Side-chain swaps in a minibinder against a Haloferax transcriptional regulator

The target is a DNA-binding transcriptional regulator from Haloferax.

Target sequence: MDGRASSDELLDILGDTESRALLVALRRESRTAKELGETLDLSLPTVYRRLDRLCECGLVSSATEVRDDGTHRRRYDCDFDETVVSLSTEGFRTEVRSTPTLSSERAETGTD

Starting binder sequence: SDKVFTDLEPKVEDFVRSLGGDFNKKTADQALKIIFSHLEENGVEVPGKDKKLITKKMRKIFSVYAGSKEIDDALEYIMYLVYKTLAKNDPAFN

Modelled complex:
């Protein structure tokens, strides 16, 4: 029962206007936190706070992009398609869903 | 209050951009001096063990970017580290 505290956090963050704007921007393409702040006219701490919470809730992921010269780039992505909210006698539950891919996941997603 | 972060951000950015890709242990330590001096001036106390961890992380970032011109990418990692430091150590920031 108490293991569903993340459902309350997910509902709270989806209620936040700035967090929804971040999700919409990330749905269009992956971005850095600095780019998000510039696009949405938000301070960097505002962006970081919301991104951390969105990541904790499974709505956003961060990835290190390794370039040809070996440098790294921290980018954020929004991969989910829908969140399902259910109510039972145990309380609210949330489930984050992605559209199934039409092809099998290729080995290249996790290599190199 | 986000003022400690937002006052520090341009100081760090100006320093990092002045490096021209010269990322090494010495310049990591110079960035740390800017950050820790600013935090001290603003009454943010960082425990010694946390300073050691932050130092290790900053040196790692600078090591990754040695010889690189990708300044914006390095700044992304540096400013996230600053953000986490304030989130942990400045009650007014939370």
């Amino acid at each position: 029962m108490d293991g569903r505290a993340s459902s309350d956090e997910l509902l709270d963050i989806l209620g936040d206007t700035e967090s929804r704007a971040l999700l919409v921007a990330l749905r269009r393409e992956s971005r850095t936190a600095k780019e998000l702040g510039e696009t949405l006219d938000l301070s960097l701490p505002t962006v970081y706070r919301r991104l951390d919470r969105l990541c904790e809730c499974g709505l956003v992921s961060s990835a290190t992009e390794v370039r040809d010269d070996g440098t790294h780039r921290r980018r954020y992505d929004c991969d989910f398609d829908e969140t399902v909210v259910s109510l039972s006698t145990e309380g609210f539950r949330t489930e984050v869903r992605s559209t199934p891919t039409l092809s099998s996941e290729r080995a290249e997603t996790g290599t190199d | 209050s986000d003022k400690v972060f937002t006052d520090l951000e341009p100081k760090v950015e100006d320093f990092v951009r002045s490096l021209g890709g010269d990322f090494n242990k010495k310049t990591a330590d110079q960035a740390l001096k800017i950050i820790f001096s600013h935090l001290e001036e603003n009454g943010v106390e960082v425990p010694g063990k946390d300073k050691k961890l932050i130092t290790k992380k900053m040196r790692k970032i600078f090591s990754v970017y040695a010889g690189s011109k990708e300044i914006d990418d390095a700044l992304e990692y540096i400013m996230y580290l600053v953000y986490k430091t304030l989130a942990k150590n400045d009650p007014a920031f939370n």

All structures here are computed models, and all binding outcomes are predictions drawn from them, not measurements.

1. Does D2Q/Y80R bring about stronger binding than the starting binder, the first incumbent? No, predicted binding weakens. Binder Gln2 gives up a salt bridge to target Arg49 for hydrogen bonds to target Ser43 and Thr46. Binder Arg80 keeps tyrosine's contact with target Tyr48 and pairs with target Asp52, but sits close to target Arg74. Either that repulsion or the lost bridge could be responsible.

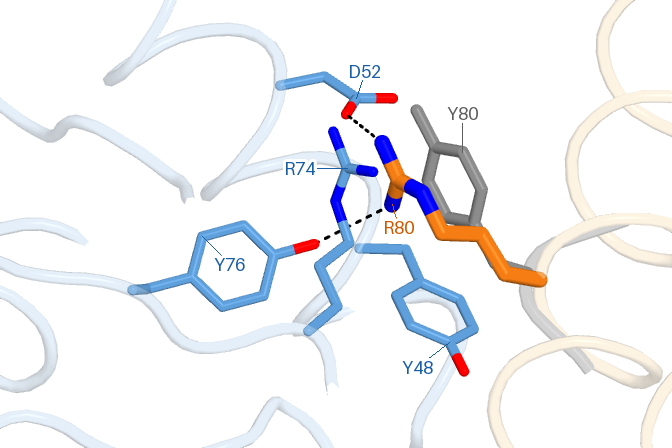
Y80R beside target Tyr48, Asp52, Arg74 and Tyr76, with the old side chain gray, the new one orange and the target's residues blue. Only one of the repeated predictions is pictured each time, with dashes for its possible hydrogen bonds; only those that persist from model to model count as bonds in the text.

2. How should E76D/Y83I rank against the incumbent? Far below it in predicted binding. In the incumbent, Glu76 hydrogen-bonds to the backbone of target Lys34, while Tyr83 lies against target Tyr48 and Arg49 and hydrogen-bonds to target Asp52. The variant has no reliable placement on the target, and the effects of its swaps cannot be separated here.

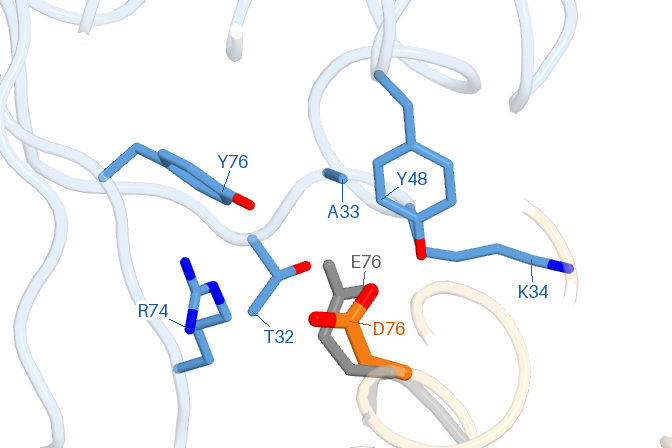
E76D, laid onto the incumbent's pose, near target Thr32, Lys34, Tyr48 and Arg74.

3. Is Y77Q/Y80I neutral as far as binding goes? No, it is predicted to be highly detrimental. Binder Tyr77 rests along target His72, Arg73 and Arg74, hydrogen-bonding to target Thr64 and the Arg74 backbone, whereas Gln77 only grazes His72. Binder Ile80 still meets target Tyr48 but lacks tyrosine's hydrogen bonds, and binder Lys84 loses its salt bridge to target Asp52. Removing both rings probably leaves too much of this surface uncovered.

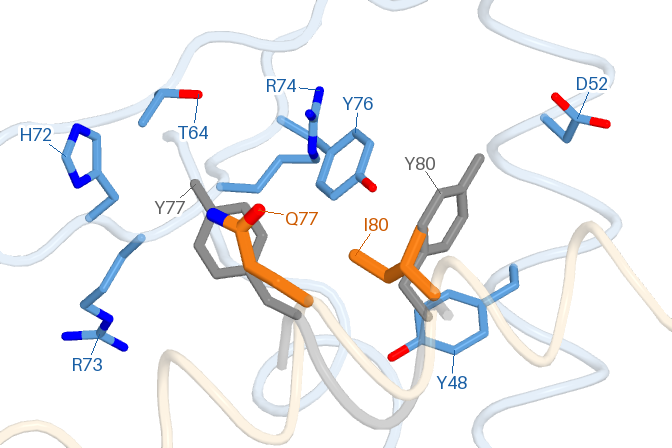
Y77Q/Y80I with target residues including Tyr48, Asp52, Thr64, His72 and Arg74.

4. What does T6L/V64I do to complex formation? It is predicted to favor it, and this variant becomes the incumbent. Binder Thr6 has no lasting contact, but Leu6 reaches target Pro45. Binder Ile64 keeps valine's contact with target His72 and extends to target Thr71, while binder Asp73 gains a salt bridge to target Arg73. Added nonpolar packing is a plausible reason, though neither swap can be credited alone.

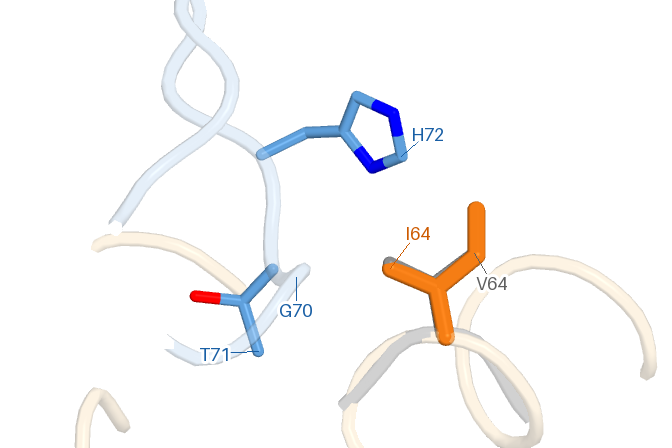
V64I beside target Gly70, Thr71 and His72.

5. What's the binding outcome of E76S? A large predicted reduction. In this incumbent, Glu76 lies against target Thr32 and hydrogen-bonds to it and to the backbone of target Lys34. Serine keeps only a hydrogen bond from its own backbone to target Tyr48, and binder Met79 leaves target Leu44. A short, uncharged side chain seems unable to engage this polar patch.

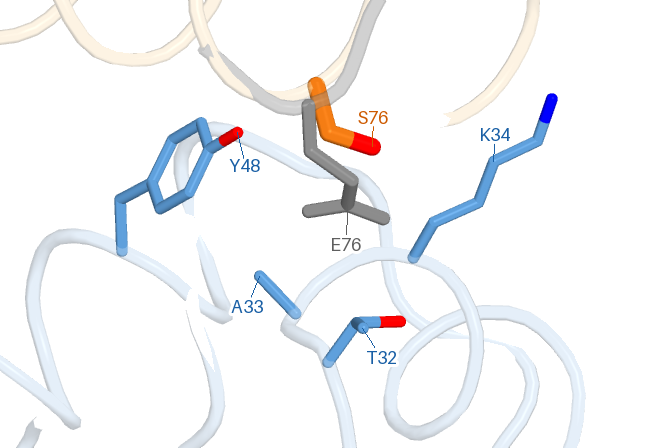
E76S among target Thr32, Ala33, Lys34 and Tyr48.

6. Does F5I/F93Q bind more strongly than the incumbent? No, predicted binding is far weaker, and no dependable bound arrangement emerges. In the incumbent, Phe5 covers target Leu44 and Pro45, and Phe93 covers target Pro45 and Arg49. These rings may supply nonpolar surface that their replacements cannot, but either swap could account for most of the loss.

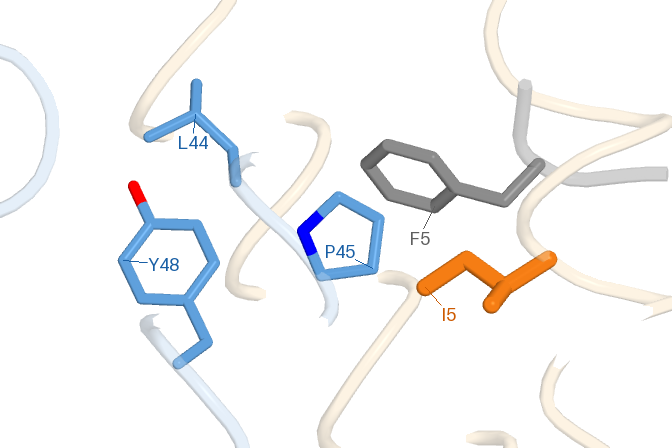
F5I beside target Leu44, Pro45 and Tyr48.

7. How should E9Q rank against the incumbent? Above it in predicted binding, so the swap is carried forward. Binder Glu9 only brushes target Lys34 and Leu44, and Gln9 only brushes Leu44. The swap removes a negative charge at the rim of the interface, but the contacts do not explain the gain.

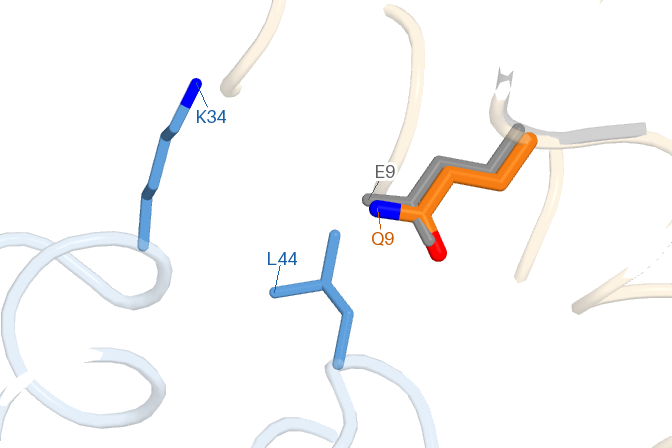
E9Q near target Lys34 and Leu44.

8. Is E76D/K84R a neutral change for binding? Yes, it is predicted to be about neutral, and the incumbent stays. Binder Asp76 loses glutamate's hydrogen bonds to target Thr32, Ala33 and Lys34, instead bonding through its backbone to target Tyr48. Binder Arg84 preserves lysine's salt bridge to target Asp52. Set beside E76S, this hints that charge matters more than length at position 76, although Arg84 could be masking a cost.

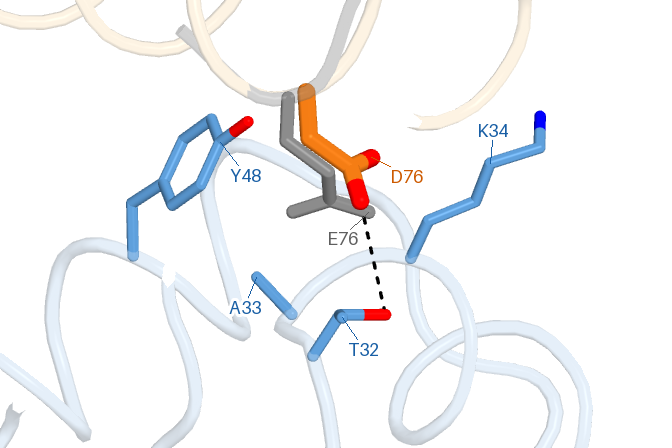
E76D among target Thr32, Ala33, Lys34 and Tyr48.

9. How does Y77Q affect complex formation? It is predicted to disfavor it. Binder Gln77 merely skims target Thr64, His72, Arg73 and Arg74, giving up tyrosine's packing and hydrogen bonds, and binder Tyr80 no longer presses against target Asp52. With the swap isolated, the likely lesson is that a flexible amide cannot replace a broad ring along this target strand.

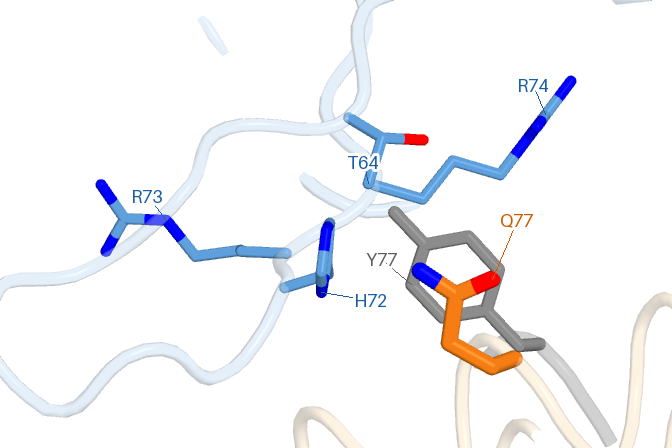
Y77Q with target Thr64, His72, Arg73 and Arg74.

10. What's the binding outcome of Y65H/E76D? A predicted improvement, and both swaps join the incumbent. Binder His65 loses tyrosine's hydrogen bond to the backbone of target His72 but nestles against both that residue and target Thr71. Binder Asp76 again gives up glutamate's contacts, yet now adds a side-chain hydrogen bond to target Tyr48 and a salt bridge to target Arg74. Binder Asp72 also meets target Lys34. Since E76D brings no predicted gain alongside K84R, the benefit may come from His65 or from the pairing.

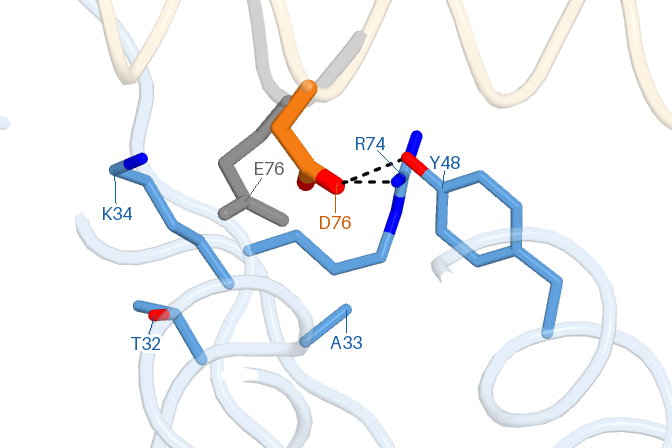
E76D with target Thr32, Ala33, Lys34, Tyr48 and Arg74.

11. Does M79V/Y83R strengthen binding beyond the incumbent's? No, predicted binding falls sharply, and the variant cannot be placed with confidence. The incumbent's Met79 touches target Leu44, and its Tyr83 lies against target Tyr48 and Arg49. Valine may be too short and arginine may be repelled by Arg49, but both ideas remain untested inferences.

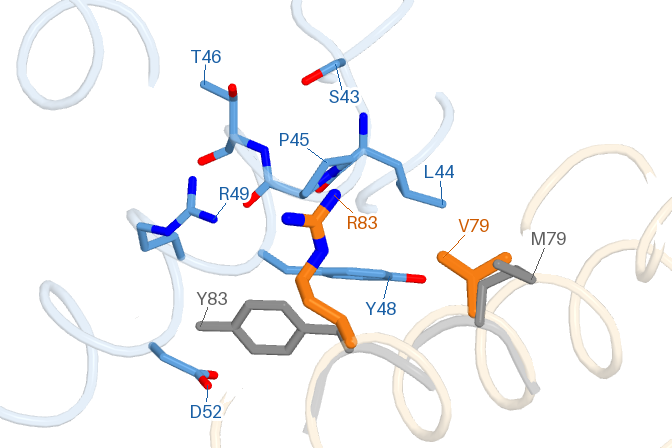
M79V/Y83R, laid onto the incumbent's pose, near target Leu44, Tyr48, Arg49 and Asp52.

12. Where should D72Q/Y80W rank against the incumbent? Far below it in predicted binding. Binder Gln72 lets go of target Lys34. Binder Trp80 still meets target Tyr48 and Arg74 but loses tyrosine's hydrogen bonds, including the one to target Asp52. New salt bridges form to Lys34, but binder Ile64 and His65 lose contact with target His72. The bulkier ring may shift the binder's seating, though its effect is not isolated.

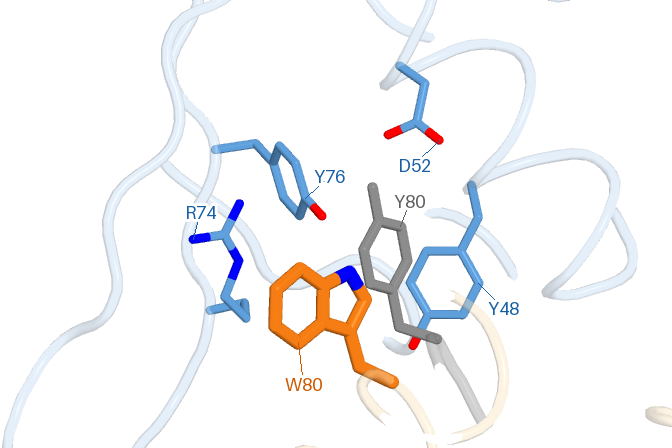
Y80W beside target Tyr48, Asp52, Arg74 and Tyr76.

13. Is Y83Q neutral for binding? No, it is predicted to be severely detrimental, leaving no trustworthy model of the complex. This swap alone removes the binder ring that lies against target Tyr48 and Arg49. Glutamine can still form hydrogen bonds, so tyrosine's flat packing surface is probably part of what is missed.

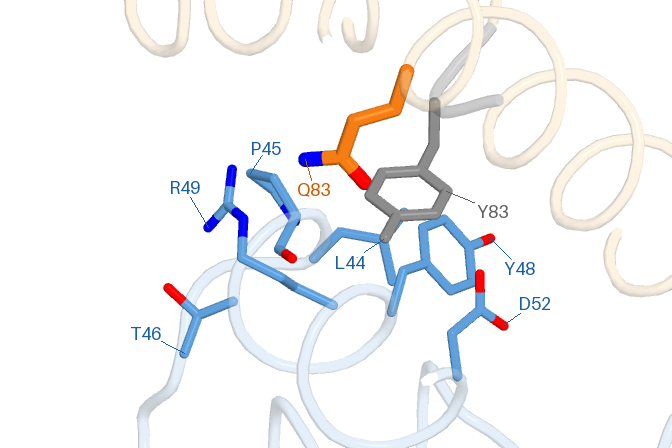
Y83Q, laid onto the incumbent's pose, near target Pro45, Tyr48, Arg49 and Asp52.

14. What does D73F do to complex formation? It is predicted to disfavor it. Binder Asp73 forms salt bridges with target Arg67 and Arg73, whereas phenylalanine lies against both without complementing their charge. Binder Asp76 also loses its bridge to target Arg74. Hydrogen bonds gained elsewhere apparently do not make up for the lost charge pairing.

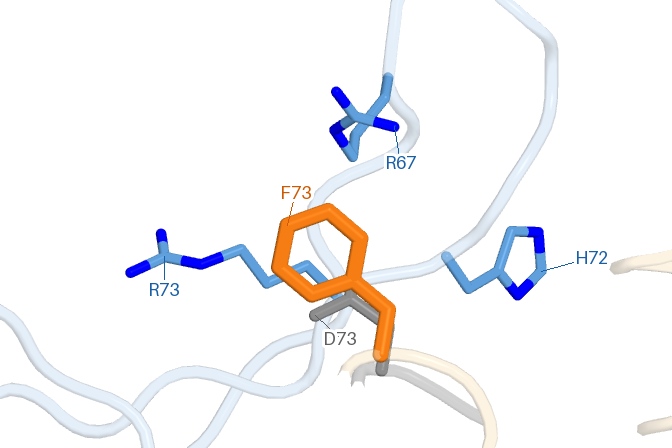
D73F beside target Arg67, His72 and Arg73.

15. What's the binding outcome of Y83H? A large predicted reduction, with no convincing bound position. Histidine keeps an aromatic ring where binder Tyr83 meets target Tyr48 and Arg49, but that ring is smaller and more polar. Aromatic character alone therefore seems insufficient here.

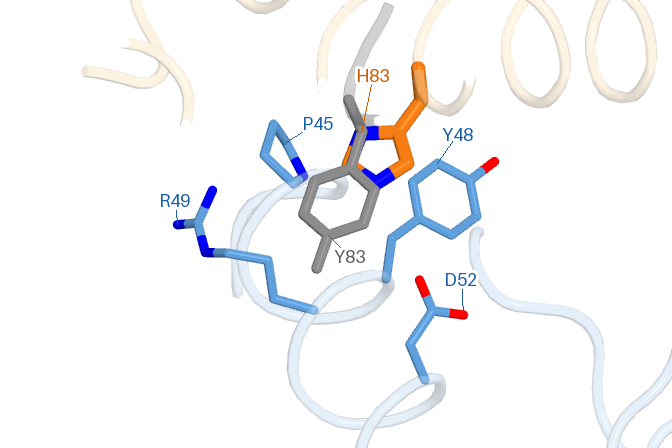
Y83H with target Pro45, Tyr48, Arg49 and Asp52.

16. Does D2T bring about stronger binding than the incumbent's? No, predicted binding roughly matches it, and the swap is not kept. Binder Thr2 stays against target Pro45 but lacks aspartate's salt bridge to target Arg49, while binder Asp72 gains one to target Lys34. The bridge from position 2 may be dispensable, or the new one may offset it.

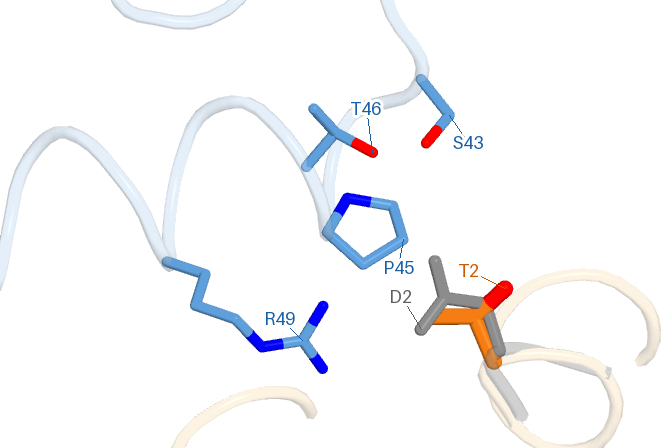
D2T near target Ser43, Pro45, Thr46 and Arg49.

17. How should I64H/Y83I rank against the incumbent? Far below it in predicted binding, with a placement too uncertain to interpret. The swaps replace binder Ile64, which meets target Thr71 and His72, and binder Tyr83, which meets target Tyr48 and Arg49. The single swaps at position 83 suggest that losing tyrosine could suffice, leaving the effect of His64 unknown.

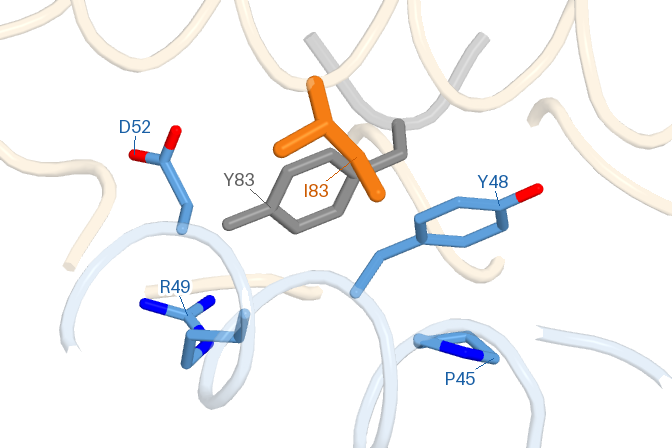
Y83I beside target Pro45, Tyr48, Arg49 and Asp52.

The best design in the series carries T6L/E9Q/V64I/Y65H/E76D. It ranks far above the starting binder in predicted binding, and its interface is modeled with confidence.

Final binder sequence: SDKVFLDLQPKVEDFVRSLGGDFNKKTADQALKIIFSHLEENGVEVPGKDKKLITKKMRKIFSIHAGSKEIDDALDYIMYLVYKTLAKNDPAFN

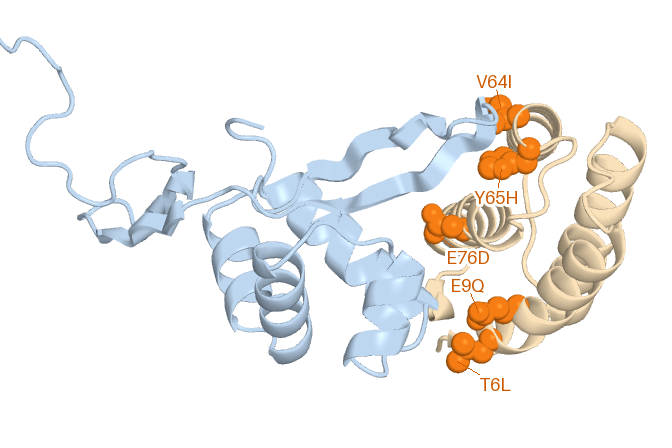
The whole final complex, with the target pale blue, the binder pale orange and the side chains that differ from the start as orange spheres.

The predictions favor an interface built on the tyrosines of the binder's fourth helix. Tyr83, against target Tyr48 and Arg49, looks least replaceable, and Tyr77 supplies a broad ring along target His72 to Arg74. Binder Tyr80, reaching target Tyr48 and Asp52, also appears worth keeping, although it changes only in paired swaps. Around these rings, the models favor acidic side chains: Asp73 facing target Arg67 and Arg73, and glutamate or aspartate at position 76, with aspartate ranking best alongside His65.

At the flanks, the predictions favor nonpolar cover for target Pro45 from binder Phe5, Leu6 and Phe93, and packing against target Thr71 and His72 from binder Ile64 and His65, all on evidence from paired swaps. Glutamine is preferred to glutamate at binder position 9, while position 2 accepts threonine. The predictions argue against replacing the fourth helix's interface tyrosines, removing the negative charge at positions 73 or 76 and, more tentatively, placing arginine beside the target's own arginines.